Sequence variants of a nanobody designed against 4-carboxymuconolactone decarboxylase

The target was 4-carboxymuconolactone decarboxylase from Pseudomonadota.

Target sequence: MTDTSTDRRAAAMALLERLETGASERVDANLTDFDEDATEVILGFAFSDVVSRPGIDLKTREMLTVAMLASMGTASGQLDFHMRAALNTGVSRQEIVEIVYQVAVYAGVPAAMNAMSSAKKAFAERDG

Starting nanobody, numbered sequentially along the chain: EVQLVESGGGLVQPGGSLTLSCAASGFKGPISYMAWYRQAPGKKRELVAGVLYNRETFYMDSVKGRFTISRDNAKNSVYLQMNSLRAEDTAVYYCAALSEGKRGRFKMYWGQGTLVTVSS

Here is the predicted structure of the unmutated complex.
């Protein structure tokens, strides 16, 4: 029985479920449609090796991720996902508003306005 | 055939306790991740608690300190001890298992659910 290589990938899949119900199967299918090893390579590193580290809790990591993606401005689909994930991990709407204002200070008003669009979509989905 | 069978749901007063159990069968190897989800009427299904094969656990914020997840790897079973229950914990609780199915893909398997009602 070969058992060690799947633990890292399984941990990444479990973390995706903490971010959003159903994300594990959806993201795994999307990545494996590109290449059968892609989930291990991409999310094994991102989630199992980095995001799962205990030094910062997941809620705080999602706040940081939202701030960084908003400031980059080049990954709006990832920002949309992580706005929802932040709310799911316990980040409040007011905390997201404050993050967006902080983005305006350090990355500029245009980046912040784009981030407002992603945030409003996430708020609307949560309201129902 | 893969099966997840939940038990332990029921009616309980606020402040009470329940233990949910789930037995998994039909899996070909270790189950990498087992979890409890819940779905209240009119709401989306949400993760309550999860446990990895190495027994690392995680919880949604609203249940931390009140709920404890554990697993028995020899029996492929997962348990949810629910204490200090509140009305907002009322939901159908689902056992879930994440396991590698086809090469390169993971699949989430679901139980049928067990109803927990917290009411005066």
């Amino acid at each position: 029985m070969t058992d060690t290589s799947t633990d890292r990938r399984a941990a990444a899949m479990a973390l995706l479920e903490r971010l959003e119900t159903g994300a594990s199967e959806r993201v795994d299918a999307n990545l494996t449609d590109f290449d059968e090893d892609a989930t291990e390579v991409i999310l094994g590193f991102a989630f199992s090796d980095v995001v799962s580290r205990p030094g910062i809790d997941l809620k705080t990591r999602e706040m940081l991720t939202v701030a960084m993606l908003a400031s980059m401005g080049t990954a709006s689909g990832q920002l949309d996902f992580h706005m929802r994930a932040a709310l799911n991990t316990g980040v409040s709407r007011q905390e997201i508003v404050e993050i967006v204002y902080q983005v305006a200070v350090y990355a500029g008003v245009p980046a912040a306005m784009n981030a407002m669009s992603s945030a409003k979509k996430a708020f609307a989905e949560r309201d129902g | 055939e893969v099966q997840l069978v939940e038990s332990g749901g029921g009616l309980v007063q606020p402040g009470g306790s329940l233990t949910l159990s789930c037995a998994a069968s039909g899996f070909k190897g270790p189950i990498s991740y087992m979890a409890w989800y819940r779905q209240a009427p009119g709401k989306k299904r949400e993760l309550v608690a999860g446990v990895l094969y190495n027994r690392e656990t995680f919880y949604m914020d609203s249940v931390k300190g009140r709920f404890t997840i554990s697993r028995d790897n020899a029996k492929n079973s997962v348990y949810l001890q629910m204490n200090s229950l509140r009305a907002e914990d009322t939901a159908v609780y689902y056992c879930a298992a994440l396991s590698e199915g086809k090469r390169g893909r993971f699949k989430m398997y679901w139980g049928q659910g067990t109803l927990v009602t917290v009411s005066s």

All structures and binding outcomes were computed by a structure prediction model, and none was measured.

The first candidate carried F106K in CDR3, and its predicted binding was far weaker than that of the starting design. Phe106 had rested against target Arg9, Ala10 and Met13, with a backbone hydrogen bond to Asp28. With lysine, the model could not place the nanobody reliably. A positive charge probably suited neither this partly nonpolar patch nor the adjacent Arg9.

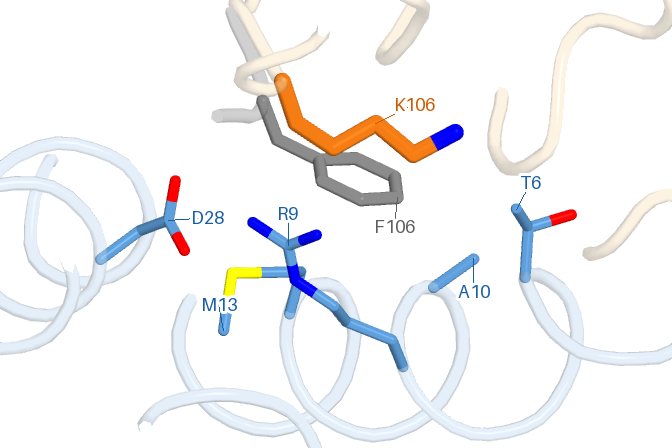
F106K laid onto the earlier pose, with the old side chain gray, the new one orange, and target residues including Arg9, Ala10 and Met13 blue. Each close-up shows one of several predicted models, with close polar atoms joined by dashes; a bond that most other predictions lack is treated as absent in the text.

With the framework change F58H, computed binding went up, and this candidate became the current lead. Phe58 had lain against target Ala14 and Arg18, whereas histidine kept only Arg18. A smaller, more polar ring may have been a better neighbor for the arginine, although the contacts alone did not explain the gain.

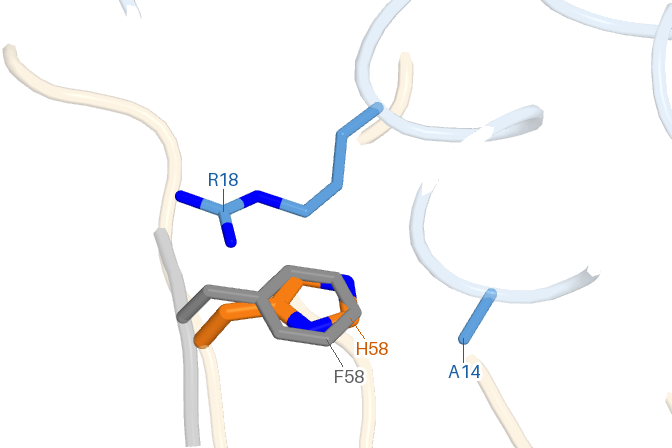
F58H beside target Ala14 and Arg18.

L52N/L98V, in CDR2 and CDR3, weakened predicted binding. Leu52 had contacted target Ala11, but asparagine only grazed Ala14, and position 98 exchanged target Met13 for Glu17. Framework contacts with target Arg18 and Thr21 disappeared, while binder Lys107 and Trp110 reached target Glu25 and Thr21, respectively. Reduced nonpolar coverage from either change may have been responsible.

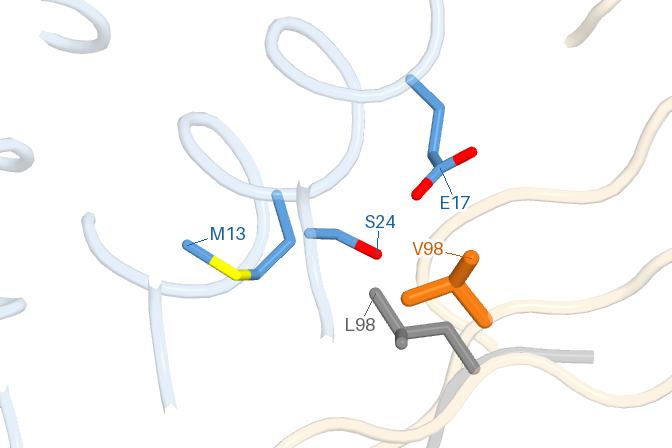
L98V with target Met13, Glu17 and Ser24.

S32R/E100I, in CDR1 and CDR3, strengthened predicted binding, and both changes were carried forward. Ser32 had scarcely reached target Ala10, whereas arginine lay along Thr6 and Ala10 and formed a salt bridge with Asp7. Position 100 made only marginal contact in either design, and binder Leu52 loosened from target Ala11. The new charge pair was a plausible source of the gain, but neither change was tested alone.

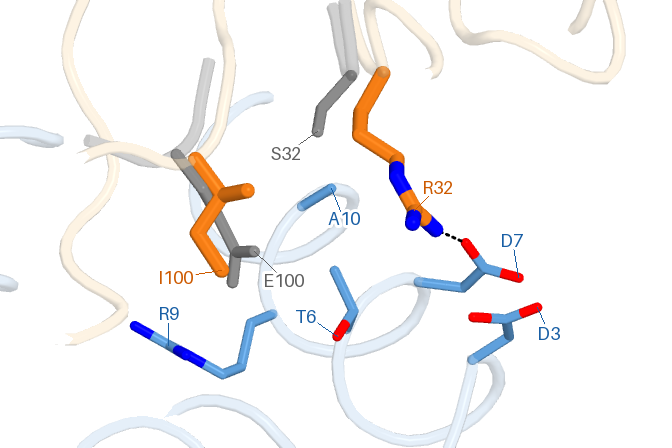
S32R/E100I with target Thr6, Asp7, Arg9 and Ala10.

Computed binding went down with Y33L in CDR1. Both side chains sat against target Ala14, so the contacts offered no clear explanation. A broad aromatic ring may have covered the helix around this small residue better than branched leucine did.

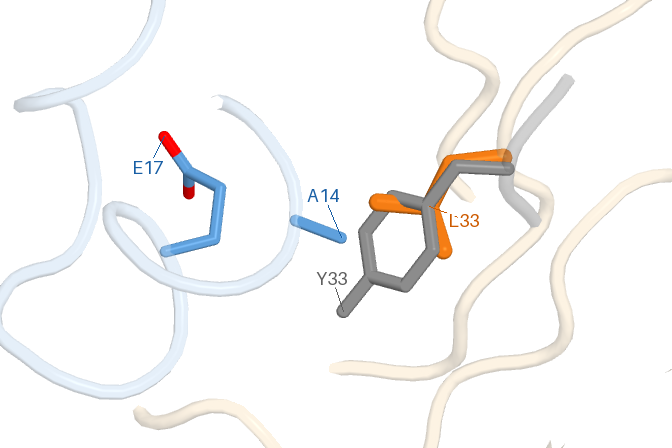
Y33L near target Ala14 and Glu17.

The R32Y/F106H candidate was less likely to bind, by the model. Tyr32 retained target Ala10 but lost Thr6 and the salt bridge to Asp7. His106 stayed on target Arg9, Ala10 and Met13 without the backbone hydrogen bond to Asp28, and binder Gly104 lost its backbone bond to target Arg9. An added contact between binder Leu98 and target Ala10 apparently did not compensate.

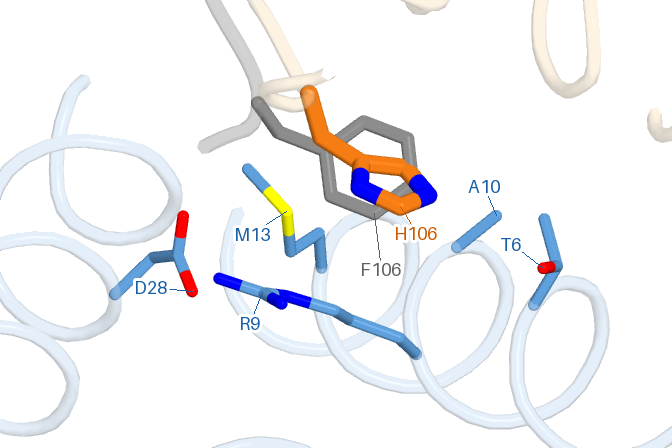
F106H with target Arg9, Ala10, Met13 and Asp28.

L52W/H58Q made predicted binding much weaker. In the current lead, Leu52 skimmed target Ala10, Ala11 and Ala14, and His58 leaned on target Arg18. The candidate had no dependable binding arrangement, so crowding by tryptophan and loss of the histidine ring both remained possible causes.

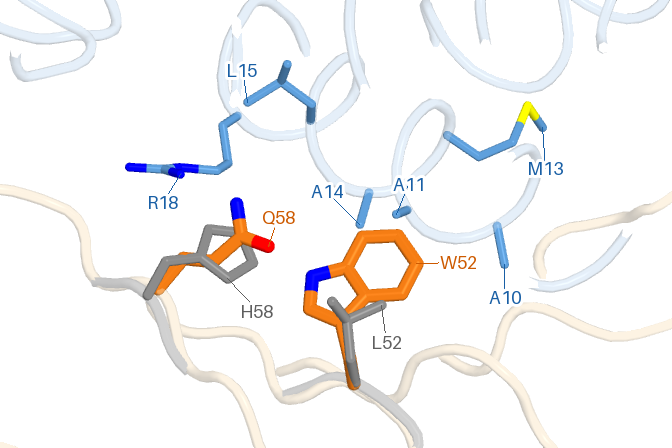
L52W/H58Q laid onto the earlier pose, near target Ala10, Ala11, Ala14 and Arg18.

With Y33R/R105N, in CDR1 and CDR3, computed binding went down sharply. The nanobody adopted a different pose, in which residue 33 left target Ala14 and formed salt bridges with Glu25 and Asp28. Arg105 had contacted target Thr32 and paired with Asp33, but asparagine found no consistent partner. New salt bridges in a displaced pose were thus no sign of improvement.

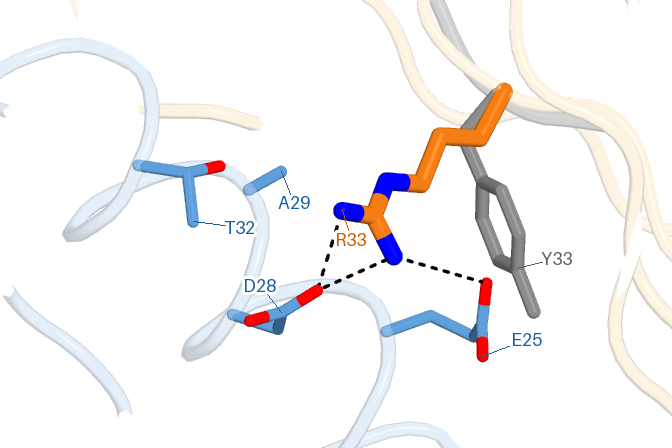
Y33R with target Glu25, Asp28, Ala29 and Thr32, the old binder laid onto the new pose.

The model rated H58E/G104W, in the framework and CDR3, far less likely to bind. His58 had contacted target Arg18, and Gly104 had made a backbone hydrogen bond to target Arg9. Glutamate could in principle have paired with Arg18, but no reliable complex emerged. The missing ring at 58 or the bulky one at 104 might have disturbed the fit.

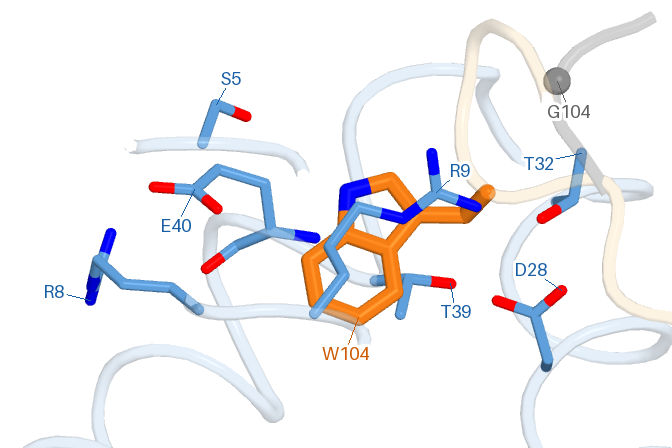
G104W laid onto the earlier pose, among target residues including Ser5, Arg9, Thr32 and Glu40.

The reversion H58F gave weaker predicted binding. Both rings contacted target Arg18, and binder Arg32 even gained a salt bridge with target Asp3. The contacts again left the preference for histidine unexplained, but it had now held in two backgrounds.

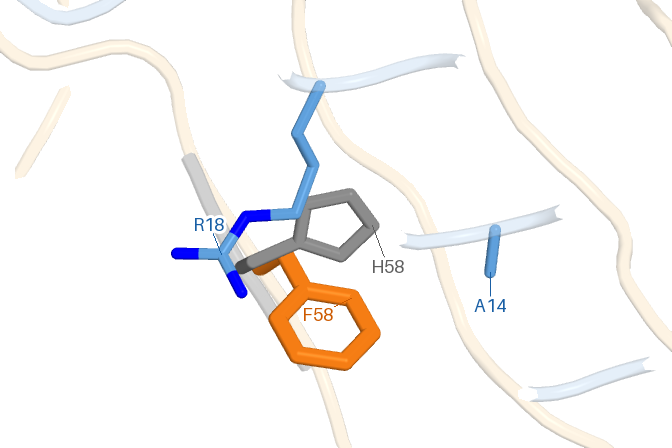
H58F beside target Ala14 and Arg18.

Predicted binding was far weaker with Y33K. The pose changed, and lysine paired with target Glu25 instead of covering Ala14 as tyrosine had. This resembled the Arg33 candidate and suggested that a positive side chain here fitted the nonpolar site poorly and favored acidic partners elsewhere.

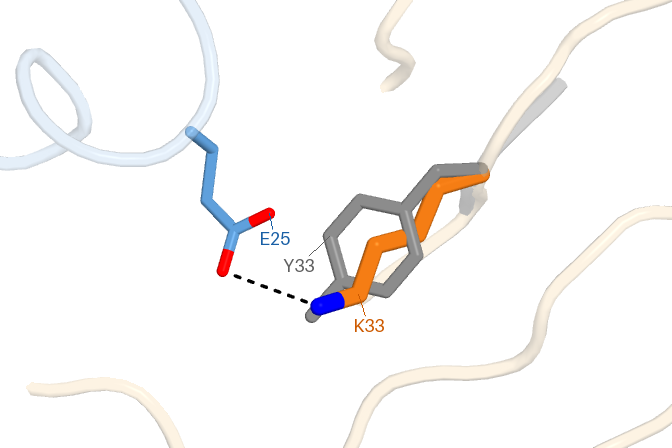
Y33K with target Glu25, the old binder laid onto the new pose.

L52Y/F106A sent computed binding steeply down. Tyr52 settled against target Ala14, which leucine had only brushed. Ala106 kept target Met13 and the backbone bond to Asp28 but lost Arg9 and Ala10, which binder Ile100 and Leu98 now contacted. Those neighbors probably could not replace an aromatic ring, although a cost from Tyr52 could not be excluded.

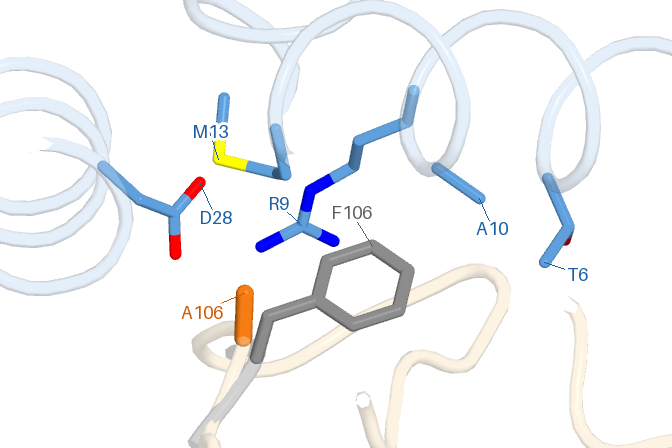
F106A with target Arg9, Ala10, Met13 and Asp28.

For R32I/R105E, predicted binding was much weaker. Ile32 kept only target Ala10, giving up Thr6 and Asp7, while Glu105 lost target Thr32 and Asp33 and hardly reached Asp28. Binder Arg45 also lost its backbone bond to target Thr21. Removing both salt bridges and placing a negative charge by an acidic surface offered a likely explanation.

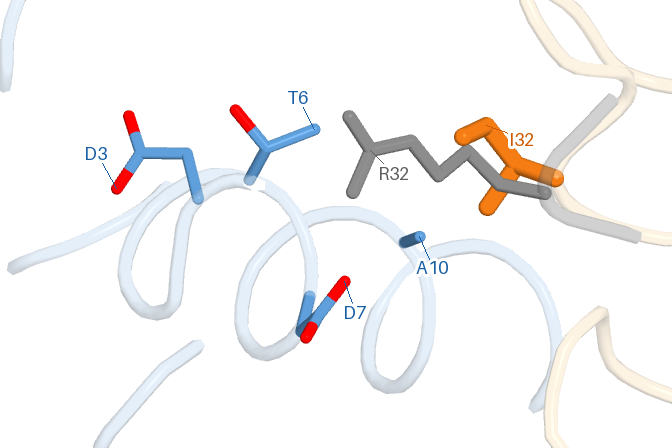
R32I near target Asp3, Thr6, Asp7 and Ala10.

F106W left computed binding essentially unchanged, and the current lead kept phenylalanine. Tryptophan preserved that residue's contacts and added target Thr6. Binder Leu52 engaged target Ala10 and Ala11, while binder Arg105 slipped off target Thr32. The site appeared to accept a larger aromatic ring without net benefit.

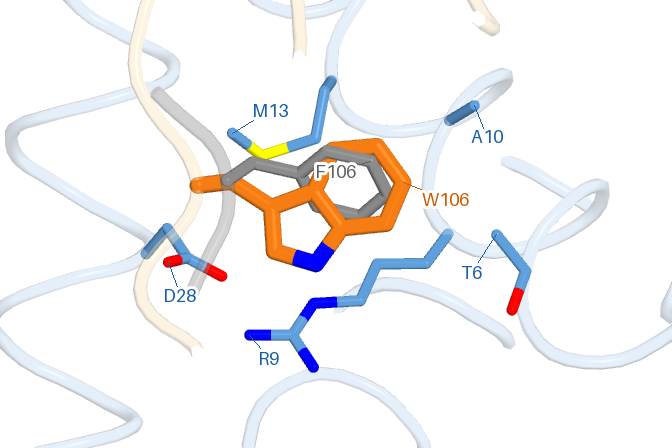
F106W with target Thr6, Arg9, Ala10, Met13 and Asp28.

With I100E/G104R, both in CDR3, computed binding went up, and the candidate became the current lead. Ile100 had only grazed target Thr6, whereas the restored glutamate formed a salt bridge with Arg9. Arg104 kept the backbone bond to target Arg9, lay against that residue, and added a hydrogen bond to Ser5 and salt bridges to Asp37 and Glu40. The surrounding acids may have offset the closeness of the two arginines. Binder Leu52, Leu98 and Arg105 also gained contacts, and the contributions of the two changes were not separated.

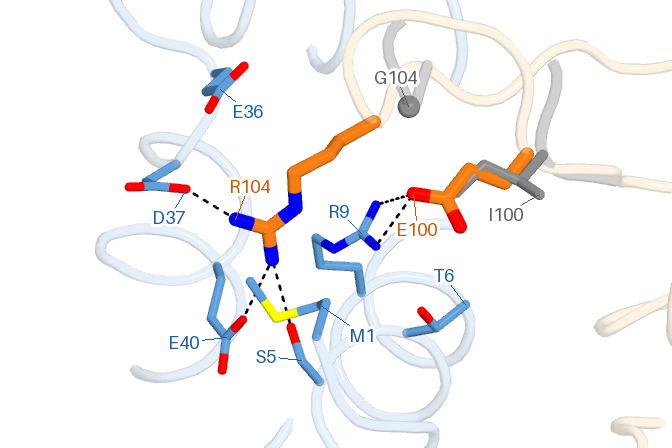
I100E/G104R with target Ser5, Arg9, Asp37 and Glu40.

R104Y/R105H made the nanobody far less likely to bind, by the model. Tyr104 lay on target Thr32 and Glu36, without the former bonds to Ser5, Arg9, Asp37 and Glu40. His105 made only glancing contacts and lacked the bridge to target Asp33, and binder Glu100 no longer paired with target Arg9. The rings apparently could not sustain the loop's charge network.

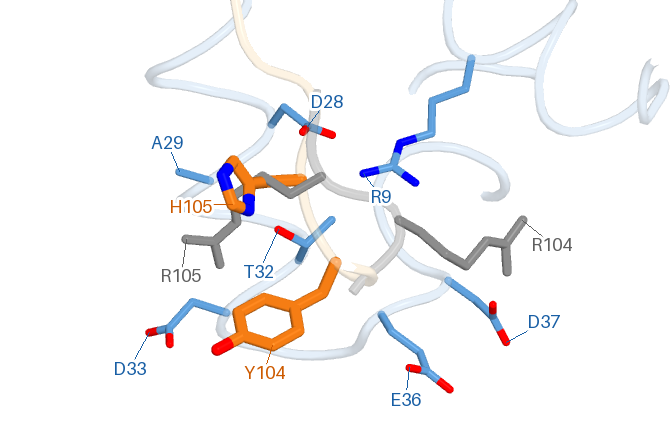
R104Y/R105H with target Arg9, Thr32, Asp33, Glu36 and Asp37.

Y33A/R103L, in CDR1 and CDR3, greatly weakened predicted binding. The model settled on no trustworthy pose. Tyr33 had covered target Ala14, while Arg103 had only skirted target Thr32 and Glu36. Loss of the ring seemed the likelier cause, but removing a positive charge near an acidic region could also have mattered.

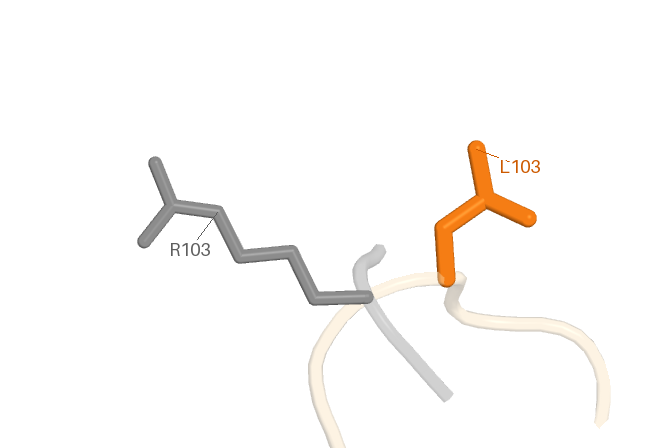
R103L laid onto the earlier pose, with no target residue close enough to be drawn.

Computed binding went down by a wide margin with Y33F/R105M. Phe33 still covered target Ala14. Met105 rested on target Ala29 and Thr32 but lacked arginine's hydrogen bonds to them and its salt bridge to Asp33, and binder Arg104 lost its bonds to target Ser5 and Glu40. These losses suggested that chain length alone was insufficient at 105, although the missing tyrosine hydroxyl may have contributed.

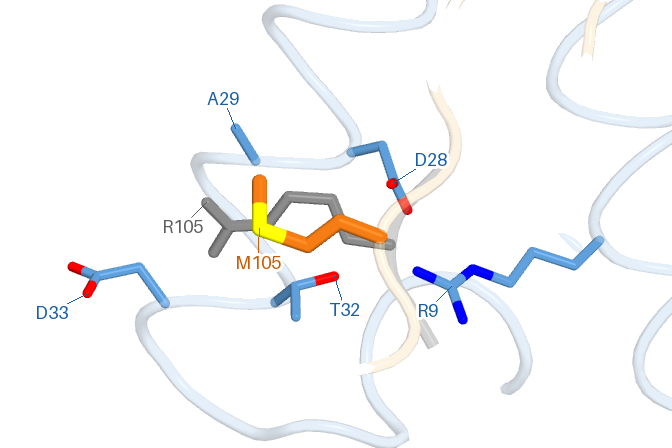
R105M with target Ala29, Thr32 and Asp33.

The best design overall was the I100E/G104R candidate. It differed from the start by S32R/F58H/G104R, since position 100 had returned to glutamate. Its predicted binding was far stronger than that of the starting design, and its interface was modelled with confidence.

Final sequence: EVQLVESGGGLVQPGGSLTLSCAASGFKGPIRYMAWYRQAPGKKRELVAGVLYNRETHYMDSVKGRFTISRDNAKNSVYLQMNSLRAEDTAVYYCAALSEGKRRRFKMYWGQGTLVTVSS

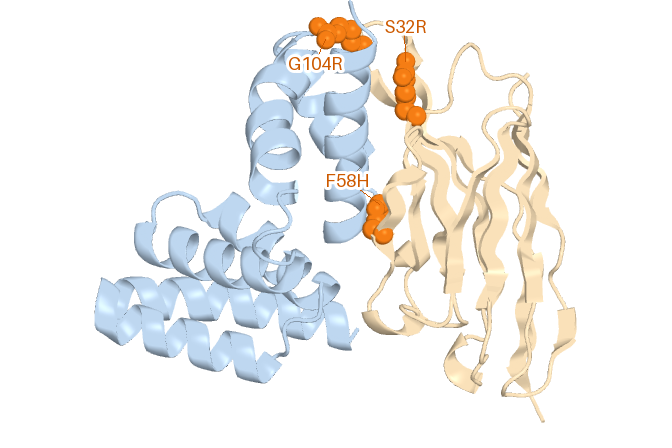
The final complex, with the target pale blue, the binder pale orange, and side chains that differ from the start as orange spheres.

Taken together, the predictions favored a binder that covered the target helix from Thr6 to Arg18 with rings and nonpolar side chains and met the nearby acids with arginines. Binder position 106 did best with phenylalanine or tryptophan over target Arg9, Ala10 and Met13. Tyrosine was preferred at 33, over target Ala14, and histidine at 58, beside target Arg18, with leucines at 52 and 98 completing the cover. Binder Arg32, Arg104 and Arg105 paired with target Asp7, Asp37/Glu40 and Asp33, respectively, and binder Glu100 with target Arg9, although the evidence for these came from paired changes. Binder Tyr37, Arg45, Leu47 and Met108 contacted the target between Glu17 and Glu25 but were never varied.

The predictions disfavored lysine at 33 or 106, leucine at 33 and phenylalanine at 58, as well as candidates that shrank the ring at 106 or replaced the salt-bridging arginines. Added contacts alone were a poor guide, and the favored candidates kept the original pose, the aromatic residues at 33 and 106, and the arginine at 105.